# Mutating a minibinder against cysteine-rich receptor-like protein kinase 46

Our target is the Gnk2-homologous domain of cysteine-rich receptor-like protein kinase 46 from Arabidopsis thaliana.

Target sequence: VSHQDTKICASDKEKSAEFKGLVKEVTKSIVEAAPYSRGFSVAKMGIRDLTVYGLGVCWRTLNDELCKLCLADGALSVTSCLPSKEGFALNAGCYLRYSNYTF

Starting minibinder: SEKHIADVRKIFQKHPEKVIAAKGGEKSKAQIERFKRKVEAKFKEFEKRAKEPNITDDGIAEATLDYLEDHHAVVVEFVN

In silico complex, binder last:
Amino acid sequence: VSHQDTKICASDKEKSAEFKGLVKEVTKSIVEAAPYSRGFSVAKMGIRDLTVYGLGVCWRTLNDELCKLCLADGALSVTSCLPSKEGFALNAGCYLRYSNYTF
Amino acid sequence: SEKHIADVRKIFQKHPEKVIAAKGGEKSKAQIERFKRKVEAKFKEFEKRAKEPNITDDGIAEATLDYLEDHHAVVVEFVN
């Protein structure tokens, strides 16, 4: 089984001061919900004209605790992309992404 | 959803090559080609599902999960 972790950050940056906070809130929502939503969650949160979109999934072979831990690690990984407008993390057993545009 | 499909492809575009580099020395050329073909087939199944009219955000997330699990199963088959 491949356990290759991958993180990709876009080169374009979001300038809004609120962006980092929204990304953290969106990823937190996904980490908390996906383990109890059949292993996936989609979230979006906005303030004024800024909206952050996120998607997270866990392989169904992970129990709830492992899914939460995997996605939490993914959230830390994509947070390191900030202020990039989009980030993706593929870990062993889960995938998490965010962006400031719909996908 | 086309952006999401492209992003999933981007993340996984090098993964089969990394698996082959790690384990391909133990495998025949035919086994390696079958592995590559199966991985691509699973991505095309995902792409077809993600492009379906009226697919929801949850549907896209579920299709993504299914692809990740399918990709993993193909890797396990190749490695074993």

All structures here are modeled, and every effect on binding is a prediction that no experiment has tested.

## D7E

We begin in the binder's first helix. D7 lies against target F88 and forms a salt bridge with R97, close to the negative charge of E86. D7E lengthens it by one carbon.

The design ranks worse, and the starting sequence remains our baseline. The glutamate cannot be placed reliably, so we can only suspect that aspartate's shorter reach suits this spot.

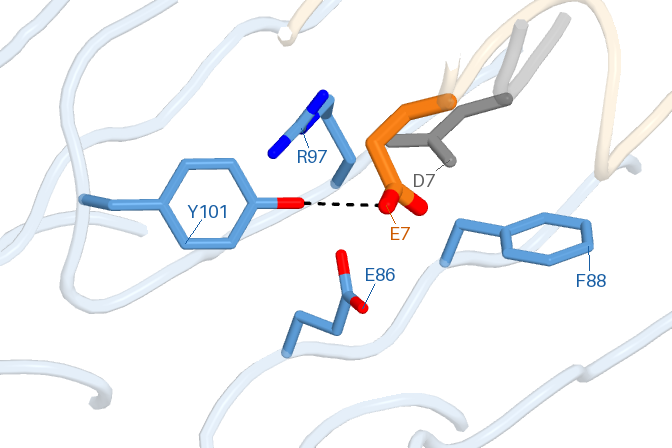
D7E, with the old side chain in gray, the new one in orange, and target E86, F88, R97 and Y101 in blue. Dashes in these pictures mark polar contacts in a single prediction; the text follows the consensus of the predictions, so the two can differ.

## D58N

Over in the binder's third helix, D58 rests on target F40. D58N removes the charge and keeps roughly the same shape.

This is predicted to be neutral, and we keep D58. Asparagine still meets F40, suggesting that the charge matters little here.

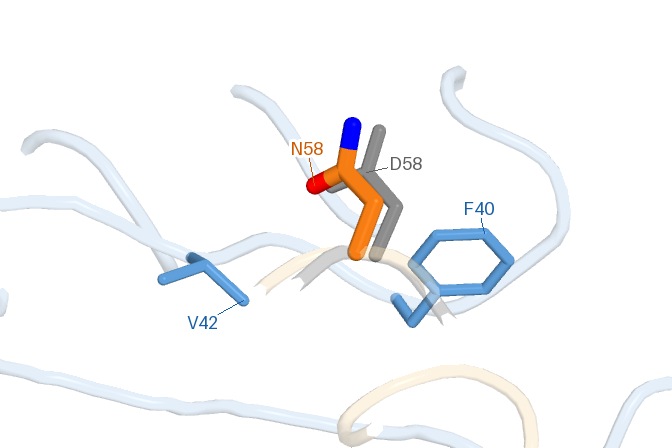
D58N beside target F40 and V42.

## E69W

Further along, binder E69 touches target W59 and holds R60 through a salt bridge and a hydrogen bond to its backbone. E69W puts a large aromatic group there.

Predicted affinity falls, so E69 stays. The variant's binding geometry is uncertain, but tryptophan cannot form that salt bridge, which may explain the cost.

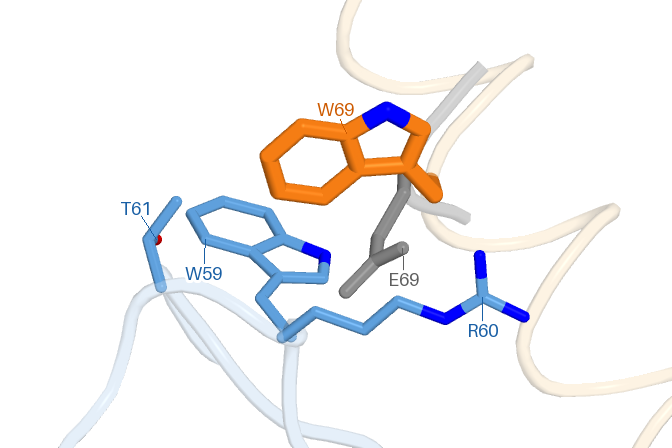
E69W with target W59, R60 and T61.

## L68F

Next door, binder L68 sits against target W59 and Y95. What happens when L68F offers these aromatics another ring?

The ranking hardly moves, and the baseline stands. Phenylalanine keeps both partners and reaches target V57, while binder D7 loses its packing against R97. Perhaps gain and loss cancel.

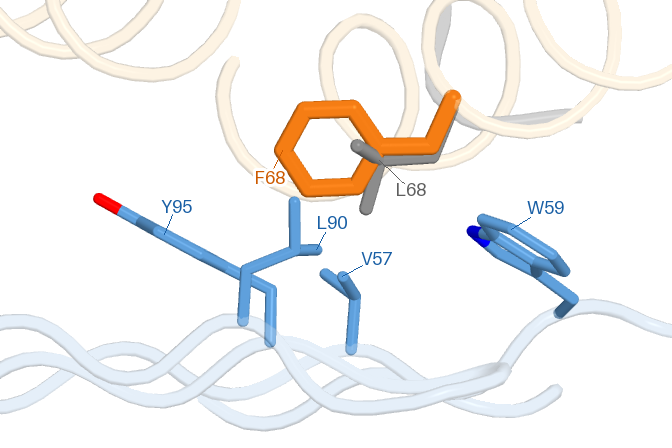
L68F among target V57, W59, L90 and Y95.

## L65Q

Binder L65, also in helix 3, lies along target V57, C58, W59 and R60. L65Q exchanges its hydrophobic tip for an amide.

This design comes out far ahead in the prediction and becomes the baseline. Glutamine still touches V57 and R60, and now hydrogen bonds to R60 and to the target backbone at R38 and C58. It probably satisfies polar groups that leucine can only cover. Helix 1 gains too: binder H4 meets target Y95, I11 meets A89, and K18 hydrogen bonds to Q4.

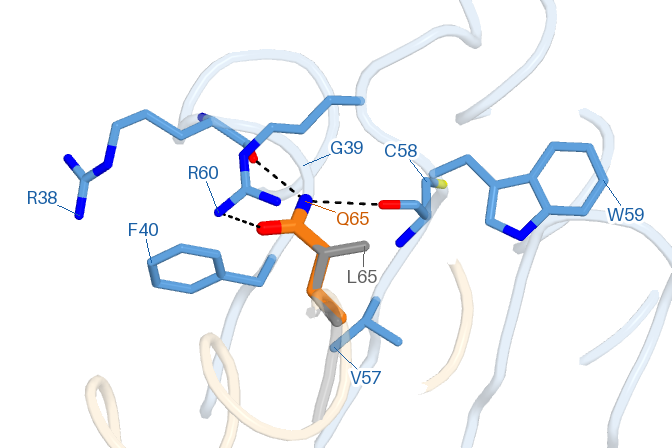
L65Q with target R38 to F40 and V57 to R60.

## L68F alongside Q65

With Q65 in place, binder L68 contacts target V57, L90, C94 and Y95. We try L68F in this setting.

The mutation is predicted to be strongly deleterious, and we drop it. The ring touches V57, W59 and Y95 but misses L90 and C94, and binder H4 loses Y95. Leucine apparently now has a fit that the ring disturbs. Notice how the same mutation can give different answers in different backgrounds.

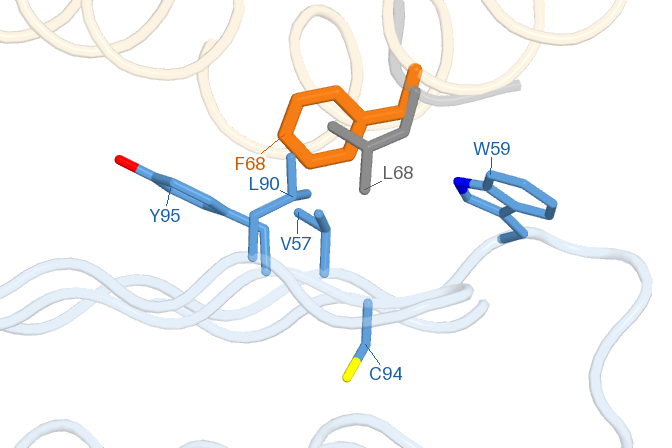
L68F in the Q65 design, with target V57, W59, L90, C94 and Y95.

## K18M and E62V

Here two charged binder residues turn hydrophobic, through K18M and E62V. In helix 1, K18 hydrogen bonds to target Q4. In helix 3, E62 leans on target F40 and forms a salt bridge with R60.

Together they are predicted to be neutral, and neither is kept. M18 and V62 still touch Q4 and F40, respectively, without the polar links. New hydrogen bonds may compensate, from binder Q65 to the target's G39 backbone and from the binder's L68 backbone to target W59.

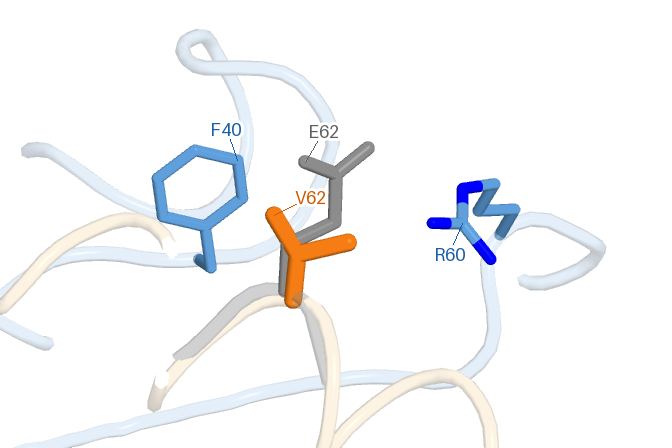
E62V next to target F40 and R60.

## K10W

Binder K10, in helix 1, lies across target I8. K10W replaces its flexible chain with a broad, rigid ring system.

Predicted affinity falls sharply, so we keep lysine. Tryptophan still reaches I8, but binder I11 loses target T6 and A89, and binder L68 loses V57. The bulk seems to unsettle packing elsewhere.

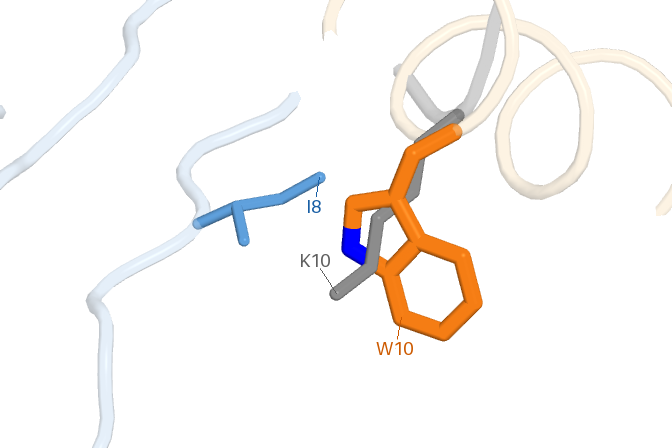
K10W against target I8.

## L68V

Back to binder L68 and its target partners V57, L90, C94 and Y95. L68V shortens the side chain.

The design comes out behind in the prediction, and leucine stays. Valine only grazes V57, W59 and Y95, and binder H4 again loses Y95. It is probably too short to fill the space.

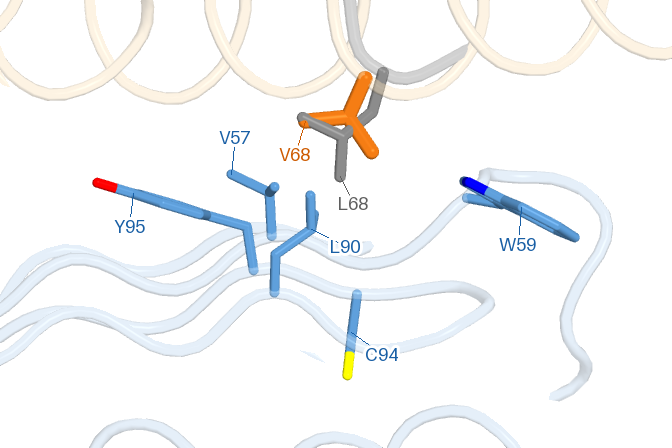
L68V among target V57, W59, L90, C94 and Y95.

## S1P

At the binder's N-terminus, S1 sits in a loop and just brushes target F103. S1P restricts the backbone there.

This is predicted to be beneficial, so P1 joins the baseline. Proline's contact with F103 is just as faint, and binder K18 loses its hydrogen bond to target Q4. The contacts do not explain the gain.

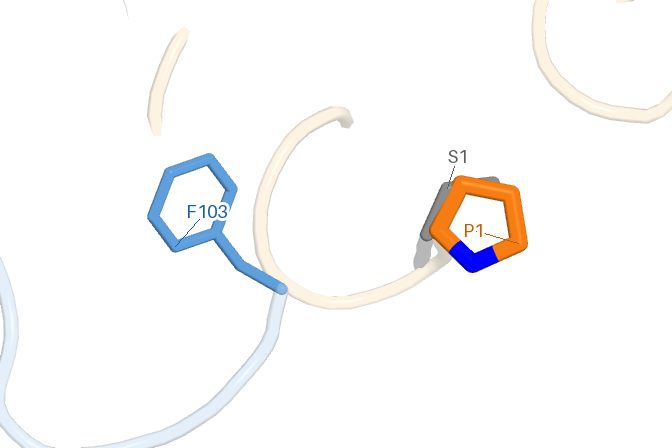
S1P near target F103.

## A61V

Binder A61, in helix 3, nestles against target F40 and L55. A61V adds two methyl groups at this hydrophobic site.

The design ranks far worse, and we keep alanine. No dependable bound structure emerges, but a plausible reading is that there is too little room for a branched side chain.

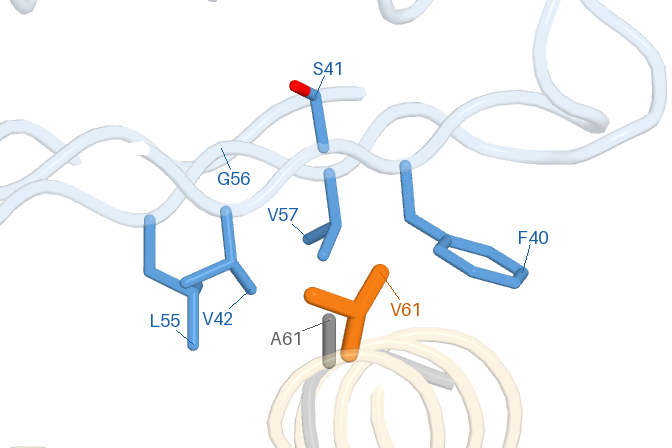
A61V laid onto the earlier design's pose, with target F40 to V42 and L55 to V57.

## Q65H

Recall that binder Q65 hydrogen bonds to target R60 and to the backbone at R38 and C58. Q65H substitutes a polar ring.

Predicted affinity falls steeply, so Q65 remains. We have no trustworthy placement for the histidine. Its ring presumably cannot match the reach and bonding geometry of the amide.

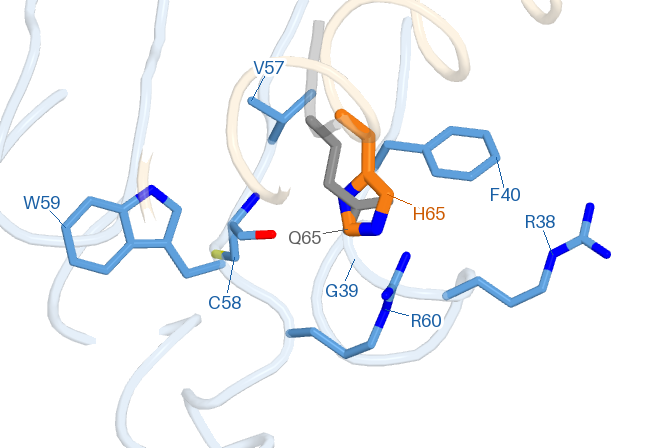
Q65H with target R38 to F40 and V57 to R60.

## F12P

Within helix 1, binder F12 contacts target L90. F12P puts a proline there.

This is predicted to be strongly deleterious and is set aside. Proline meets target T6 and I8 instead, while binder I11 loses both and K10 loses I8. Binder Q13 gains hydrogen bonds to target Q4 and T6, and L68 reaches W59. Proline lacks the backbone hydrogen that helices rely on, so this reshuffling probably reflects a distorted helix.

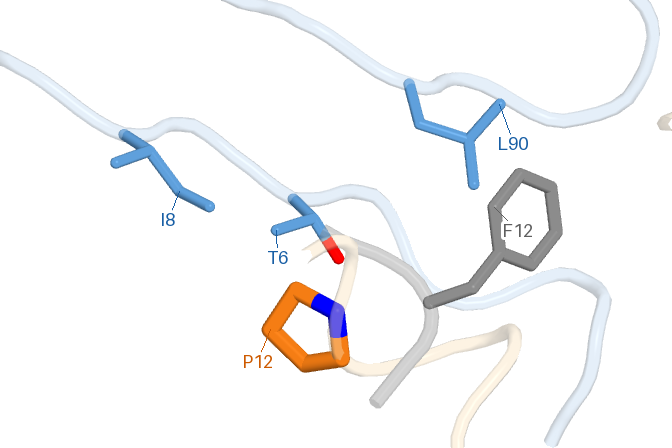
F12P with target T6, I8 and L90.

## I11T and L68I

Now we pair I11T, smaller and more polar, with L68I, which moves a branch point. Binder I11 spans target T6, I8, F88, A89, L90 and Y95, while L68 touches V57, L90, C94 and Y95.

The pair comes out far behind in the prediction, leaving the baseline unchanged. Threonine keeps only L90 and Y95, hydrogen bonding to the latter, and I68 meets V57, W59 and C94. Binder K3 loses its polar links to target E86 and Y101, though D7 gains one to Y101. Reduced hydrophobic coverage is a likely cause, but we cannot separate the mutations.

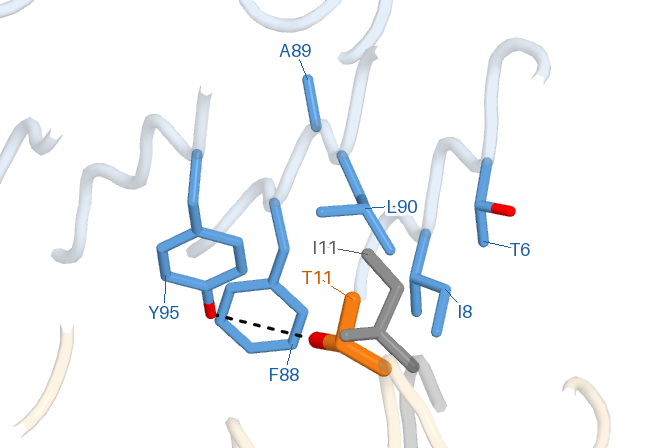
I11T amid target T6, I8, F88, A89, L90 and Y95.

## H4Y and P16A

H4Y and P16A both fall in helix 1. Binder H4 touches target L55 and F103 and hydrogen bonds to R97, while P16 makes no lasting contact with the target.

Predicted affinity rises, and both enter the baseline. Tyrosine lies against L55, R97 and F103 without that hydrogen bond, and A16 still has no steady partner. Binder D7 gains a hydrogen bond to target Y101, I11 reaches K7 and K14 reaches T6, although L68 loses Y95. The larger ring may pack better, or alanine may steady the helix, or both.

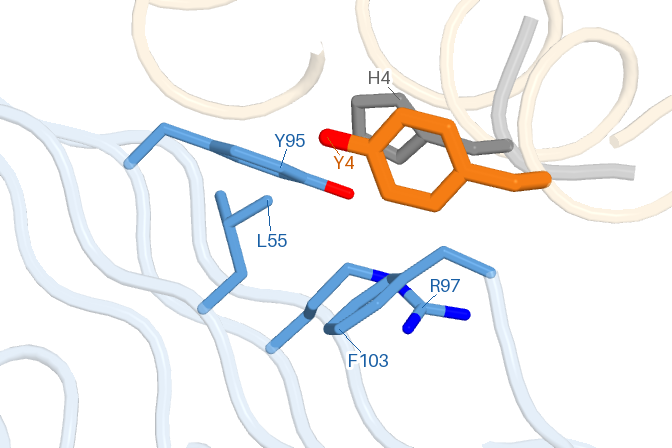
H4Y with target L55, Y95, R97 and F103.

## P1S

Binder P1 only skims target F103. P1S restores the original serine.

The change is predicted to be neutral, so proline stays. Serine hydrogen bonds with the F103 backbone, and binder I60 also reaches F103, with no evident benefit. Proline's earlier advantage may depend on the background.

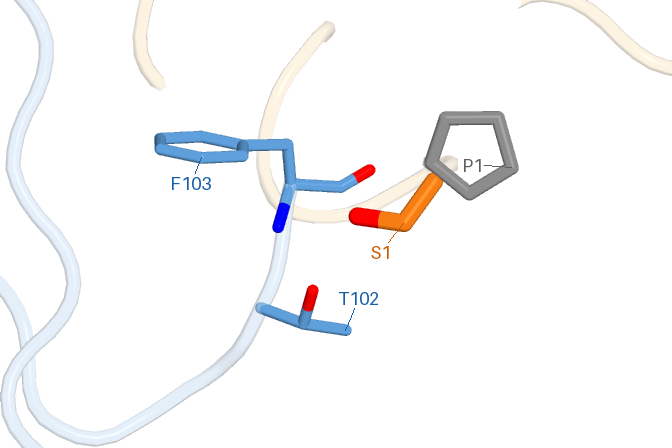
P1S beside target T102 and F103.

## S1P, H4Y, P16A and L65Q together

Our best design carries these four mutations. It ranks far better than the start, and its interface is predicted with confidence.

Final sequence: PEKYIADVRKIFQKHAEKVIAAKGGEKSKAQIERFKRKVEAKFKEFEKRAKEPNITDDGIAEATQDYLEDHHAVVVEFVN

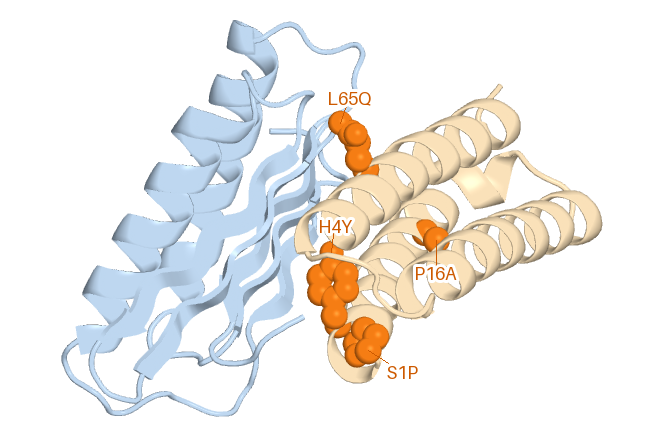
The final complex, with the target in pale blue, the binder in pale orange and the mutated side chains as orange spheres.

So what does this target want? On binder helix 3, the predictions most clearly favor glutamine at 65, where an amide can bond to the target backbone. Around it they favor a small alanine at 61, leucine at 68, and glutamate at 69 facing target R60. The charge at 58 looks dispensable, as may be those at 18 and 62, which we see changed only together.

On helix 1, they favor aspartate at 7 beside target R97 and lysine over tryptophan at 10. On the evidence of paired mutations, they also favor hydrophobic isoleucine at 11, and tyrosine at 4 with alanine at 16.

The predictions argue against extra bulk at 61 or 69, a longer acid at 7, histidine at 65, proline at 12 and, once Q65 is present, a larger or smaller side chain at 68.